# A helical minibinder against a Thorsellia minor capsid protein

The target is a minor capsid protein from Thorsellia, possibly a single domain of it. Its site is a surface of β-strands and bordering loops, approached by helices 1 and 2 of a 92-residue minibinder.

Target sequence: MQKEINNLIRSKLAHYADTKGLQIAYPNLSFDSKSETHLELHIMPATTTSIDVAGGMRTYKGVCQININTQAGTGESKVLEIANELIQLFDFNSTLEKNGTKVHVISVPYTLPPITQNFIFTQSISFNYRADT

Starting binder: QFSAREIRRAQILVQNYLGMQAEAERRRGAGDDGADDDIEIILEVIANNMPPQLLEYLAAAAEKEEDEDVRRRVREMLRRVRALQRRRRRRQ

Structure prediction before any mutation:
């Protein structure tokens, strides 16, 4: 179930990134750190709860965090534009569905305060999700 | 030992918690408690994804913050996360 949730979120972000010519760095895969603007996707499950209709239903909740990384000192307006577009892409109450798996965005996504570390400027957006089986 | 990437993810998760907490406090002042479930979700995520050693690293870093409100909020977050981690061990 979590694998299907991850694939749905990954696929939606990948389609957006392709239309913008952006690369996505995934956890556990090597990625050559480049000065070009790129995305990082982090899908972080919370505790799974059972909604007991004969013990067969489960609720999967978690946080999705998308980092927009660029070289520090190259201007913030493009990064903020990408952040606003991602907020619209994963807007509150939006749903993703494939093969009987449905993922709901259950919080209003928002931008986090940006950070600069090792000459990388990072703007993040975050939203909570829920999926029921 | 923690990679720079793991530390950055953890820092951003803490920033996420602080932002959600500040928003929840603002909404409660206006009579709206609808953000409290979001805070519980983020605390569970932190508990699942930050081993105790990483939490200790963050605790030490937080004590160096000049803003007392930030120090206080991070201490509260860590207290709640550690409590969740203890409860999970008992259930497993």
């Amino acid at each position: 179930m979590q694998k299907e949730i991850n694939n749905l979120i990954r696929s939606k972000l990948a389609h957006y990134a392709d239309t913008k010519g952006l690369q996505i760095a995934y956890p556990n895969l090597s990625f050559d750190s480049k000065s070009e603007t790129h995305l990082e996707l982090h899908i972080m499950p919370a505790t799974t709860t059972s909604i007991d209709v004969a013990g067969g239903m489960r609720t999967y909740k978690g946080v999705c965090q998308i980092n927009i990384n660029t070289q520090a000192g190259t201007g913030e307006s493009k990064v903020l534009e990408i952040a606003n577009e991602l907020i619209q892409l994963f807007d509150f109450n939006s749903t993703l569905e494939k093969n009987g798996t449905k993922v709901h965005v259950i919080s209003v996504p928002y931008t986090l305060p940006p950070i600069t570390q090792n000459f990388i400027f990072t703007q993040s957006i975050s939203f909570n999700y829920r999926a029921d089986t | 030992q923690f990679s720079a990437r793991e530390i950055r993810r953890a820092q951003i998760l803490v920033q996420n918690y602080l932002g959600m907490q500040a928003e929840a406090e603002r909404r409660r002042g206006a009579g709206d408690d609808g953000a409290d479930d979001d805070i519980e979700i983020i605390l569970e995520v932190i508990a699942n994804n930050m081993p105790p050693q990483l939490l200790e690293y963050l605790a030490a870093a937080a004590e160096k913050e000049e803003d007392e409100d930030v120090r206080r909020r991070v201490r509260e977050m860590l207290r709640r996360v550690r409590a969740l981690q203890r409860r999970r061990r008992r259930r497993q």

Initially, helix 1 reaches the target's Glu40, Gln65, Tyr110 and Ile115, while helix 2 lies across its Ala46, Val63 and Asn128. Both touch its Met44. All structures and binding effects here are computed, and none has been measured. Each round edits the incumbent, the best design up to that point, and is compared with it.

## Round 1: R5G + E44I

R5G + E44I is predicted to be neutral, and the starting design remains the incumbent. In helix 1, glycine gives up Arg5's salt bridge to the target's Glu40 and its hydrogen bond to the target's Tyr26 backbone. In helix 2, Ile44 rests against the target's Ala46, as glutamate does. The arginine's polar contacts may be worth little, although the edits could offset each other.

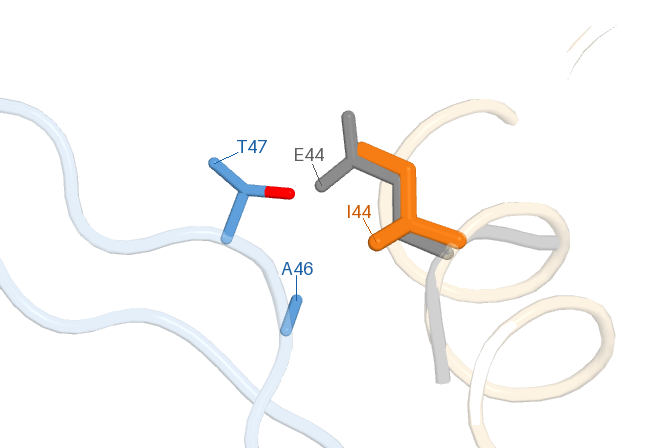
E44I beside the target's Ala46 and Thr47, with the old side chain gray, the new one orange and target residues blue. In every panel, a dashed line is a polar contact in that particular model; the text follows the consensus of the predictions, so the two can differ.

## Round 2: R8K + D38N

R8K + D38N gives a predicted gain and becomes the incumbent. In helix 1, Arg8 pairs with the target's Glu40 and touches its Ile115; Lys8 instead lies along the target's Gln117 and Thr122, hydrogen-bonding to Thr122 and Asn69. In helix 2, Asn38 keeps aspartate's bond to the target's Asn128 and adds one to its Ile106 backbone, plausibly because an amide can donate hydrogen bonds where a carboxylate cannot. Either edit could be responsible.

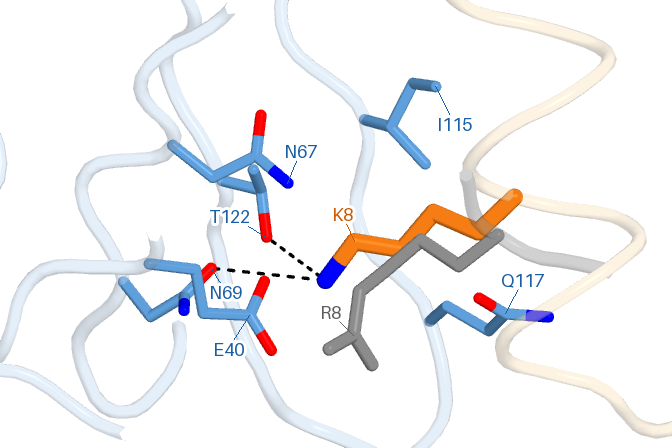
R8K among the target's Glu40, Asn69, Ile115, Gln117 and Thr122.

## Round 3: R5S + N49L

Predicted affinity is essentially unchanged by R5S + N49L, so neither edit is kept. Serine loses Arg5's links to the target's Glu40 and Pro27 backbone. In helix 2, Leu49 settles against the target's Met44, which asparagine only grazes. Leucine suits methionine chemically, but the pair of edits shows no net benefit.

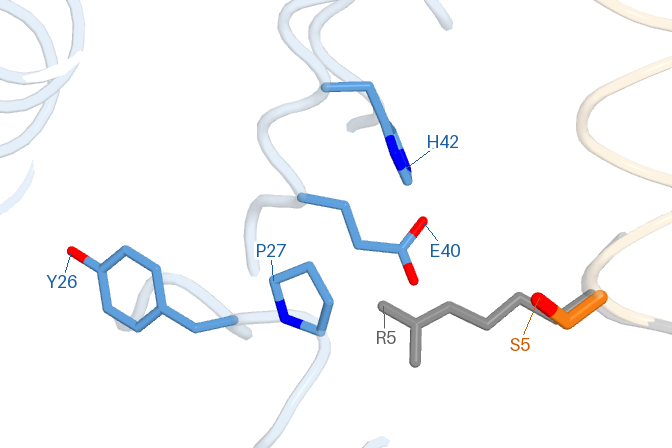
R5S with the target's Tyr26, Pro27, Glu40 and His42.

## Round 4: R9Q

R9Q is predicted to strengthen binding and joins the incumbent. In helix 1, Arg9 leans on the target's His42, whereas Gln9 hydrogen-bonds to the target's Gln65. The binder's Ala4 also gains a backbone bond to the target's Gln117. This lone edit suggests that a neutral amide, able to pair with another amide, fits here better than a long cation.

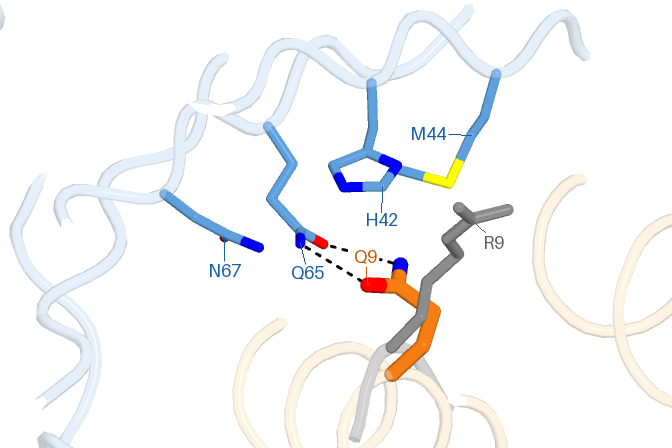
R9Q near the target's His42, Met44 and Gln65.

## Round 5: Q11F

Q11F leaves predicted binding about level and is set aside. Gln11, in helix 1, only brushes the target's Ile115, and phenylalanine finds no lasting partner. The ring probably has too little target surface within reach to bury itself against.

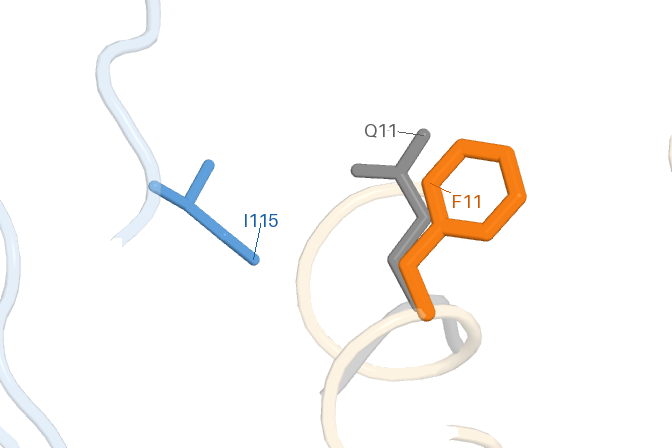
Q11F and the target's Ile115.

## Round 6: R5A + G19Y

R5A + G19Y makes no clear predicted difference, and the incumbent stands. Alanine removes Arg5's salt bridge to the target's Glu40. Further along helix 1, Tyr19 meets the target's Tyr110, which glycine scarcely reaches, while the binder's Met20 loses its backbone bond to that tyrosine. The aromatic contact may simply replace the contacts given up.

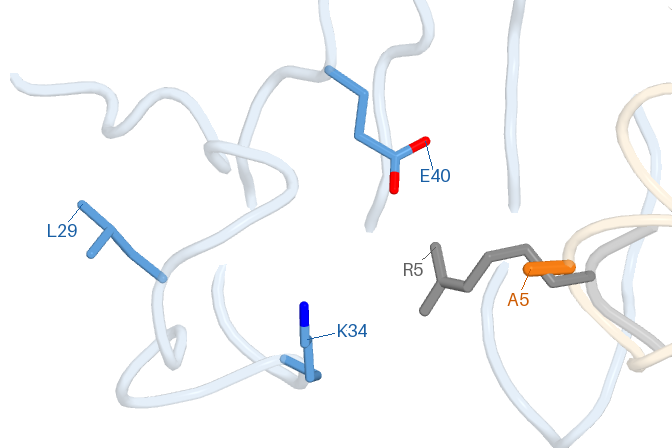
R5A with the target's Leu29, Lys34 and Glu40.

## Round 7: I12Y + N38V

I12Y + N38V brings a large predicted loss and is discarded. Ile12, in helix 1, sits against the target's Gln65 and Ile115. Tyrosine extends further, touching the target's Leu112 and bonding to its Ser124 and Thr122 backbone, but the binder's Ala4 and Lys8 lose hold of the target's Gln117. Val38 cannot make asparagine's side-chain bonds to the target's Ile106 and Asn128. The bulky ring may displace helix 1, the missing amide may loosen helix 2, or both.

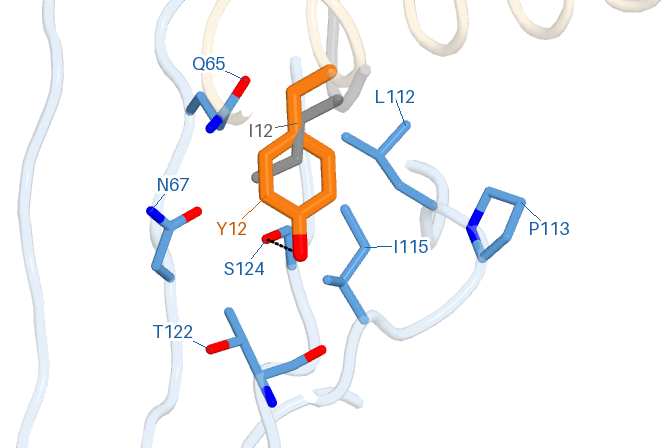
I12Y among the target's Gln65, Leu112, Ile115, Thr122 and Ser124.

## Round 8: Q9H

Predicted affinity is lower with Q9H, so Gln9 stays. Histidine gives up the hydrogen bond to the target's Gln65 and rests against its His42 and Met44, much as the original arginine does. Contact with those residues appears to be a poor substitute for the amide pairing.

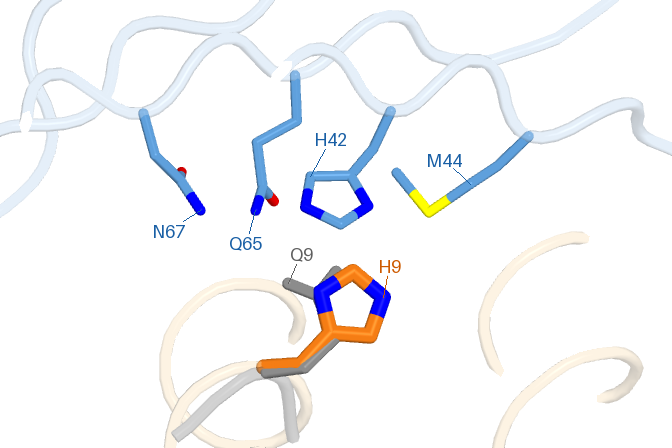
Q9H beside the target's His42, Met44 and Gln65.

## Round 9: L13V + Q15N

L13V + Q15N is predicted to weaken binding and is dropped. Both edits shorten helix 1 side chains. Val13 still touches the target's Met44, as leucine does, but Asn15 retains only a glancing contact with the target's Pro113, against which glutamine lies. Reduced reach is a likely cause, though the blame cannot be divided.

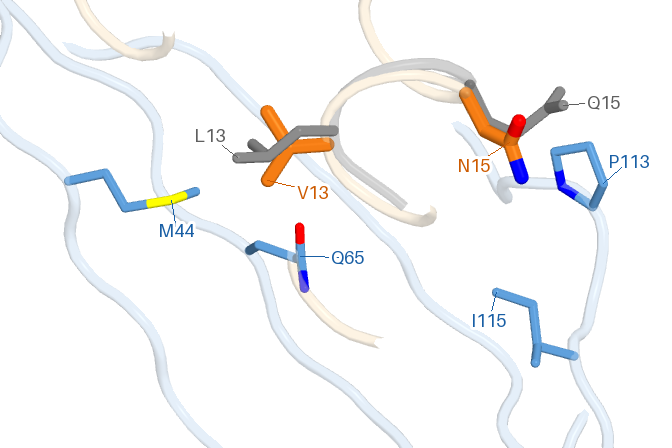
L13V + Q15N with the target's Met44, Gln65, Pro113 and Ile115.

## Round 10: Q9Y + N16M

Q9Y + N16M is predicted to destabilize the complex severely, leaving the incumbent in place. Tyr9 exchanges the bond to the target's Gln65 for bonds to its Glu40 and His42. Also in helix 1, Asn16 hydrogen-bonds to the target's Tyr110 and Ser126; methionine loses these bonds and lies against the target's Val63 and Ser126. The new contacts seem unable to make up for removing both amides.

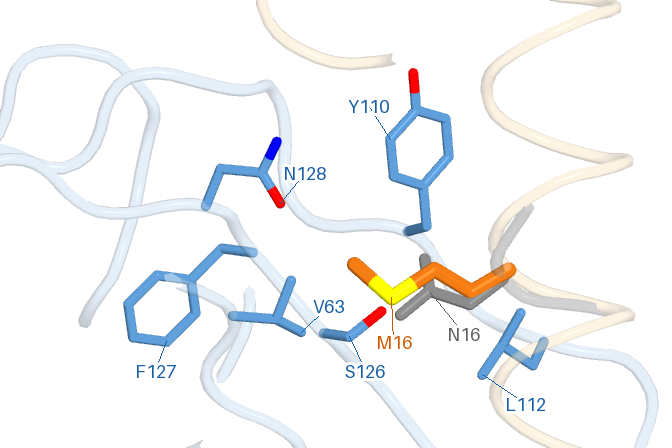
N16M among the target's Val63, Tyr110, Leu112 and Ser126.

## Round 11: K8R + N38T

A predicted loss follows K8R + N38T, and neither edit is retained. Arg8 regains the salt bridge to the target's Glu40 and still bonds to its Thr122, but lacks lysine's contact with its Gln117. Thr38 loses the bonds to the target's Ile106 and Asn128. Like valine, threonine is short and β-branched, so it may be unable to stand in for asparagine, although Arg8 could also contribute.

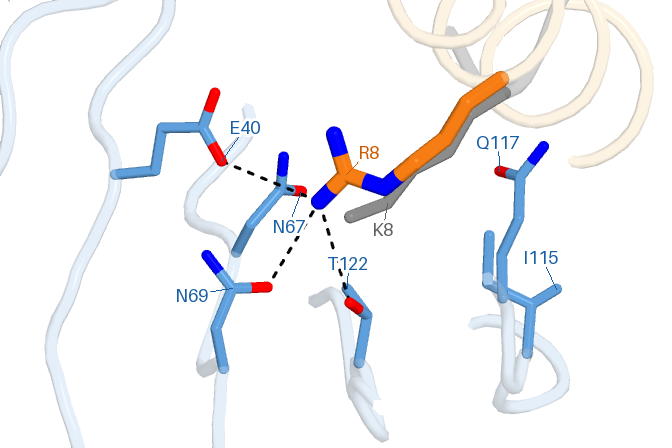
K8R near the target's Glu40, Ile115, Gln117 and Thr122.

## Round 12: M20Y + E44Y

M20Y + E44Y is predicted to be deleterious and is not adopted. In helix 1, Tyr20 keeps methionine's contact with the target's Asn128 and reaches its Ser107, but lacks the backbone bond to its Tyr110. Tyr44 stays against the target's Ala46 while losing the bond to its Thr47 backbone that glutamate has made since round 2. One or both rings may be too bulky for these positions.

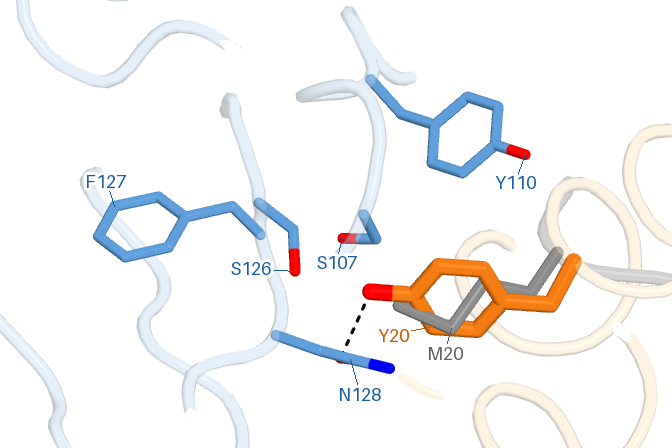
M20Y with the target's Ser107, Tyr110 and Asn128.

## Round 13: R5Q

R5Q is predicted to be neutral, and the incumbent keeps Arg5. Glutamine only skims the target's Glu40 and Gln117. With no accompanying edit to compensate, this is the clearest sign that the salt bridge to Glu40 is dispensable, perhaps because water competes well for those charges.

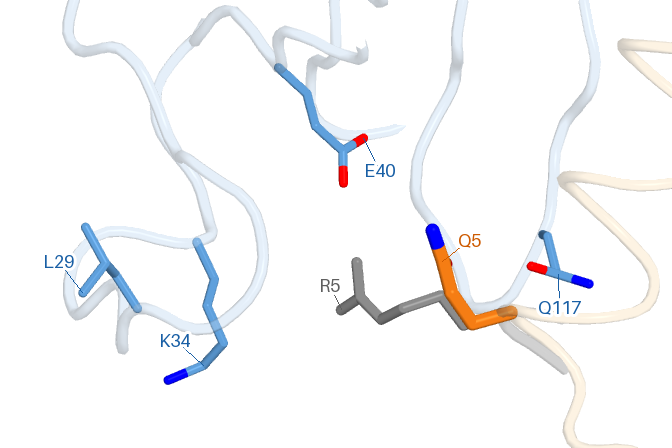
R5Q near the target's Glu40 and Gln117.

## Round 14: A4S

A4S has no appreciable predicted effect and is not carried forward. Near the start of helix 1, Ala4's backbone bond to the target's Gln117 gives way to faint serine contacts with its Gln117 and Asn118. As in round 13, the binder's Met20 also loses its backbone bond to the target's Tyr110. Neither bond therefore seems decisive alone.

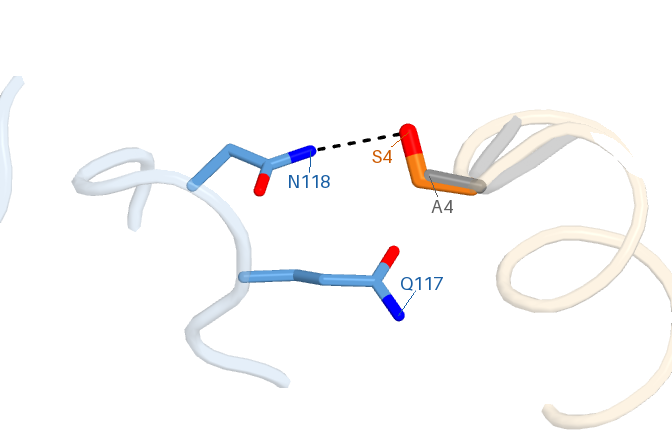
A4S beside the target's Gln117 and Asn118.

## Round 15: M20L + E56D

Predicted affinity is higher with M20L + E56D, which becomes the incumbent. Leu20 preserves methionine's contacts with the target's Tyr110 and Asn128, and position 56, in helix 3, has no persistent target contact before or after. Elsewhere, the binder's Glu23, Arg27 and Asp37 now meet the target's Val108, Phe92 and Lys61, respectively. The more compact leucine may let the helices settle closer, but the edited residues' own contacts do not explain the gain, and neither edit is tested alone.

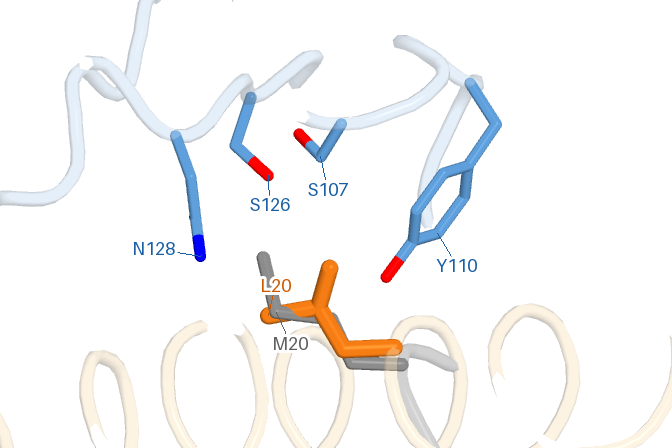
M20L among the target's Ser107, Tyr110, Ser126 and Asn128.

## Round 16: N16M

N16M alone is predicted to weaken binding, so Asn16 remains. Methionine keeps the backbone bond to the target's Tyr110 and spreads over its Val63, Gln65, Leu112 and Ser126, but loses the hydrogen bond to Ser126. Covering that hydroxyl without a good partner probably costs more than the added packing returns, consistent with round 10.

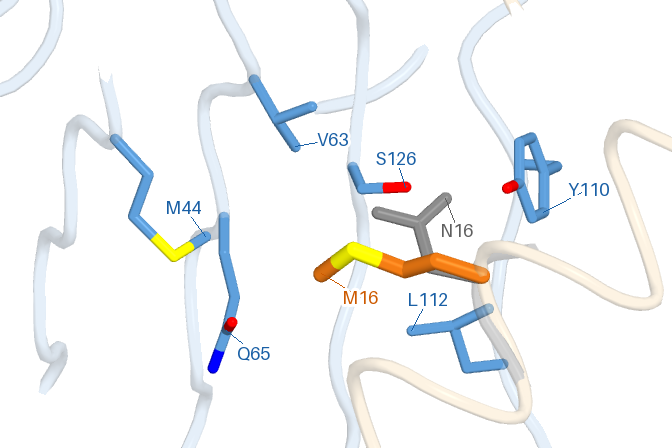
N16M with the target's Val63, Gln65, Tyr110, Leu112 and Ser126.

## Round 17: I12L + I42M

I12L + I42M gives a predicted loss and is rejected. Leu12 retains isoleucine's contacts with the target's Gln65 and Ile115 and adds its Leu112. In helix 2, Met42 rests on the target's Val63, which isoleucine hardly reaches. However, the binder's Arg27 and Asp37 lose contact with the target's Phe92 and Lys61. Closer local packing may shift the helices at the expense of the interface's edges.

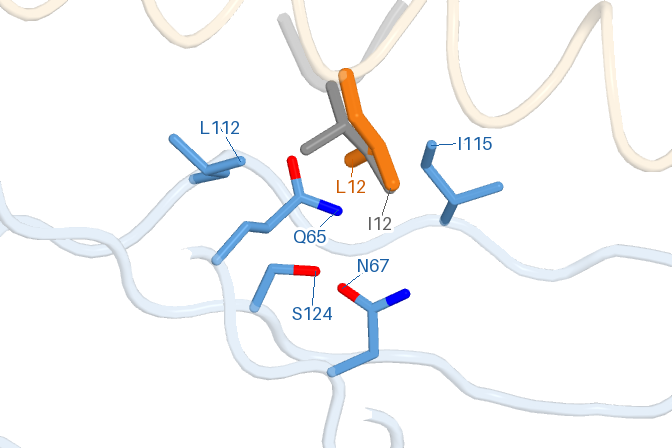
I12L near the target's Gln65, Leu112 and Ile115.

## Round 18: R5Q + N49Q

R5Q + N49Q is predicted to leave binding much the same, and the incumbent is retained. Arginine and glutamine at position 5 both make only marginal contacts here. Gln49 reaches the target's Met44 more fully than asparagine, but, as with leucine in round 3, no benefit shows.

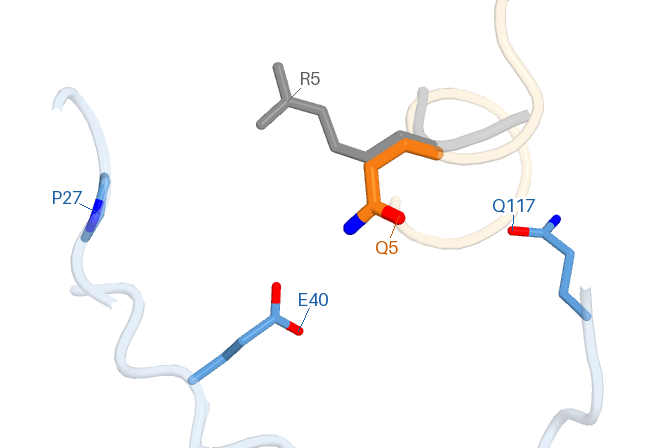
R5Q with the target's Pro27, Glu40 and Gln117.

## What this target wants from a binder

The best design is the incumbent from round 15, carrying R8K + R9Q + M20L + D38N + E56D. It shows a large predicted gain over the start, and its interface is modelled with confidence.

Final binder: QFSAREIKQAQILVQNYLGLQAEAERRRGAGDDGADDNIEIILEVIANNMPPQLLDYLAAAAEKEEDEDVRRRVREMLRRVRALQRRRRRRQ

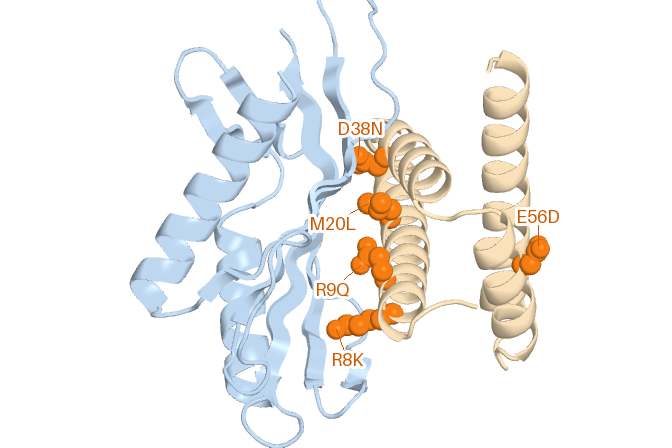
The whole final complex, with the target pale blue, the binder pale orange and side chains that differ from the start as orange spheres.

The predictions favor well-placed amides on the binder. Gln9, paired with the target's Gln65, and Asn16, bonded to its Ser126, have direct support from single edits. Asn38, bonded to the target's Asn128 and Ile106 backbone, and Lys8, against its Gln117 and Thr122, are favored on the evidence of paired edits only.

Around these, the predictions favor medium-sized aliphatic side chains: Ile12 against the target's Ile115, Leu13 against its Met44 and Leu20 beside its Asn128, with Gln15 long enough to reach its Pro113. This evidence also comes from paired edits. The binder's Ile41, Val45 and Asn48 hold helix 2 along the target's Lys61 to Val63 and Met44 to Ala46, but are never varied.

Binder positions 4, 5, 11, 19 and 49 appear tolerant, and salt bridges to the target's Glu40 seem unnecessary. The predictions argue against histidine at position 9 and methionine at 16, and less directly against tyrosine at 9, 12, 20 or 44 and β-branched residues at 38. On this surface, they favor preserving matched hydrogen bonds over enlarging side chains to touch more of the target.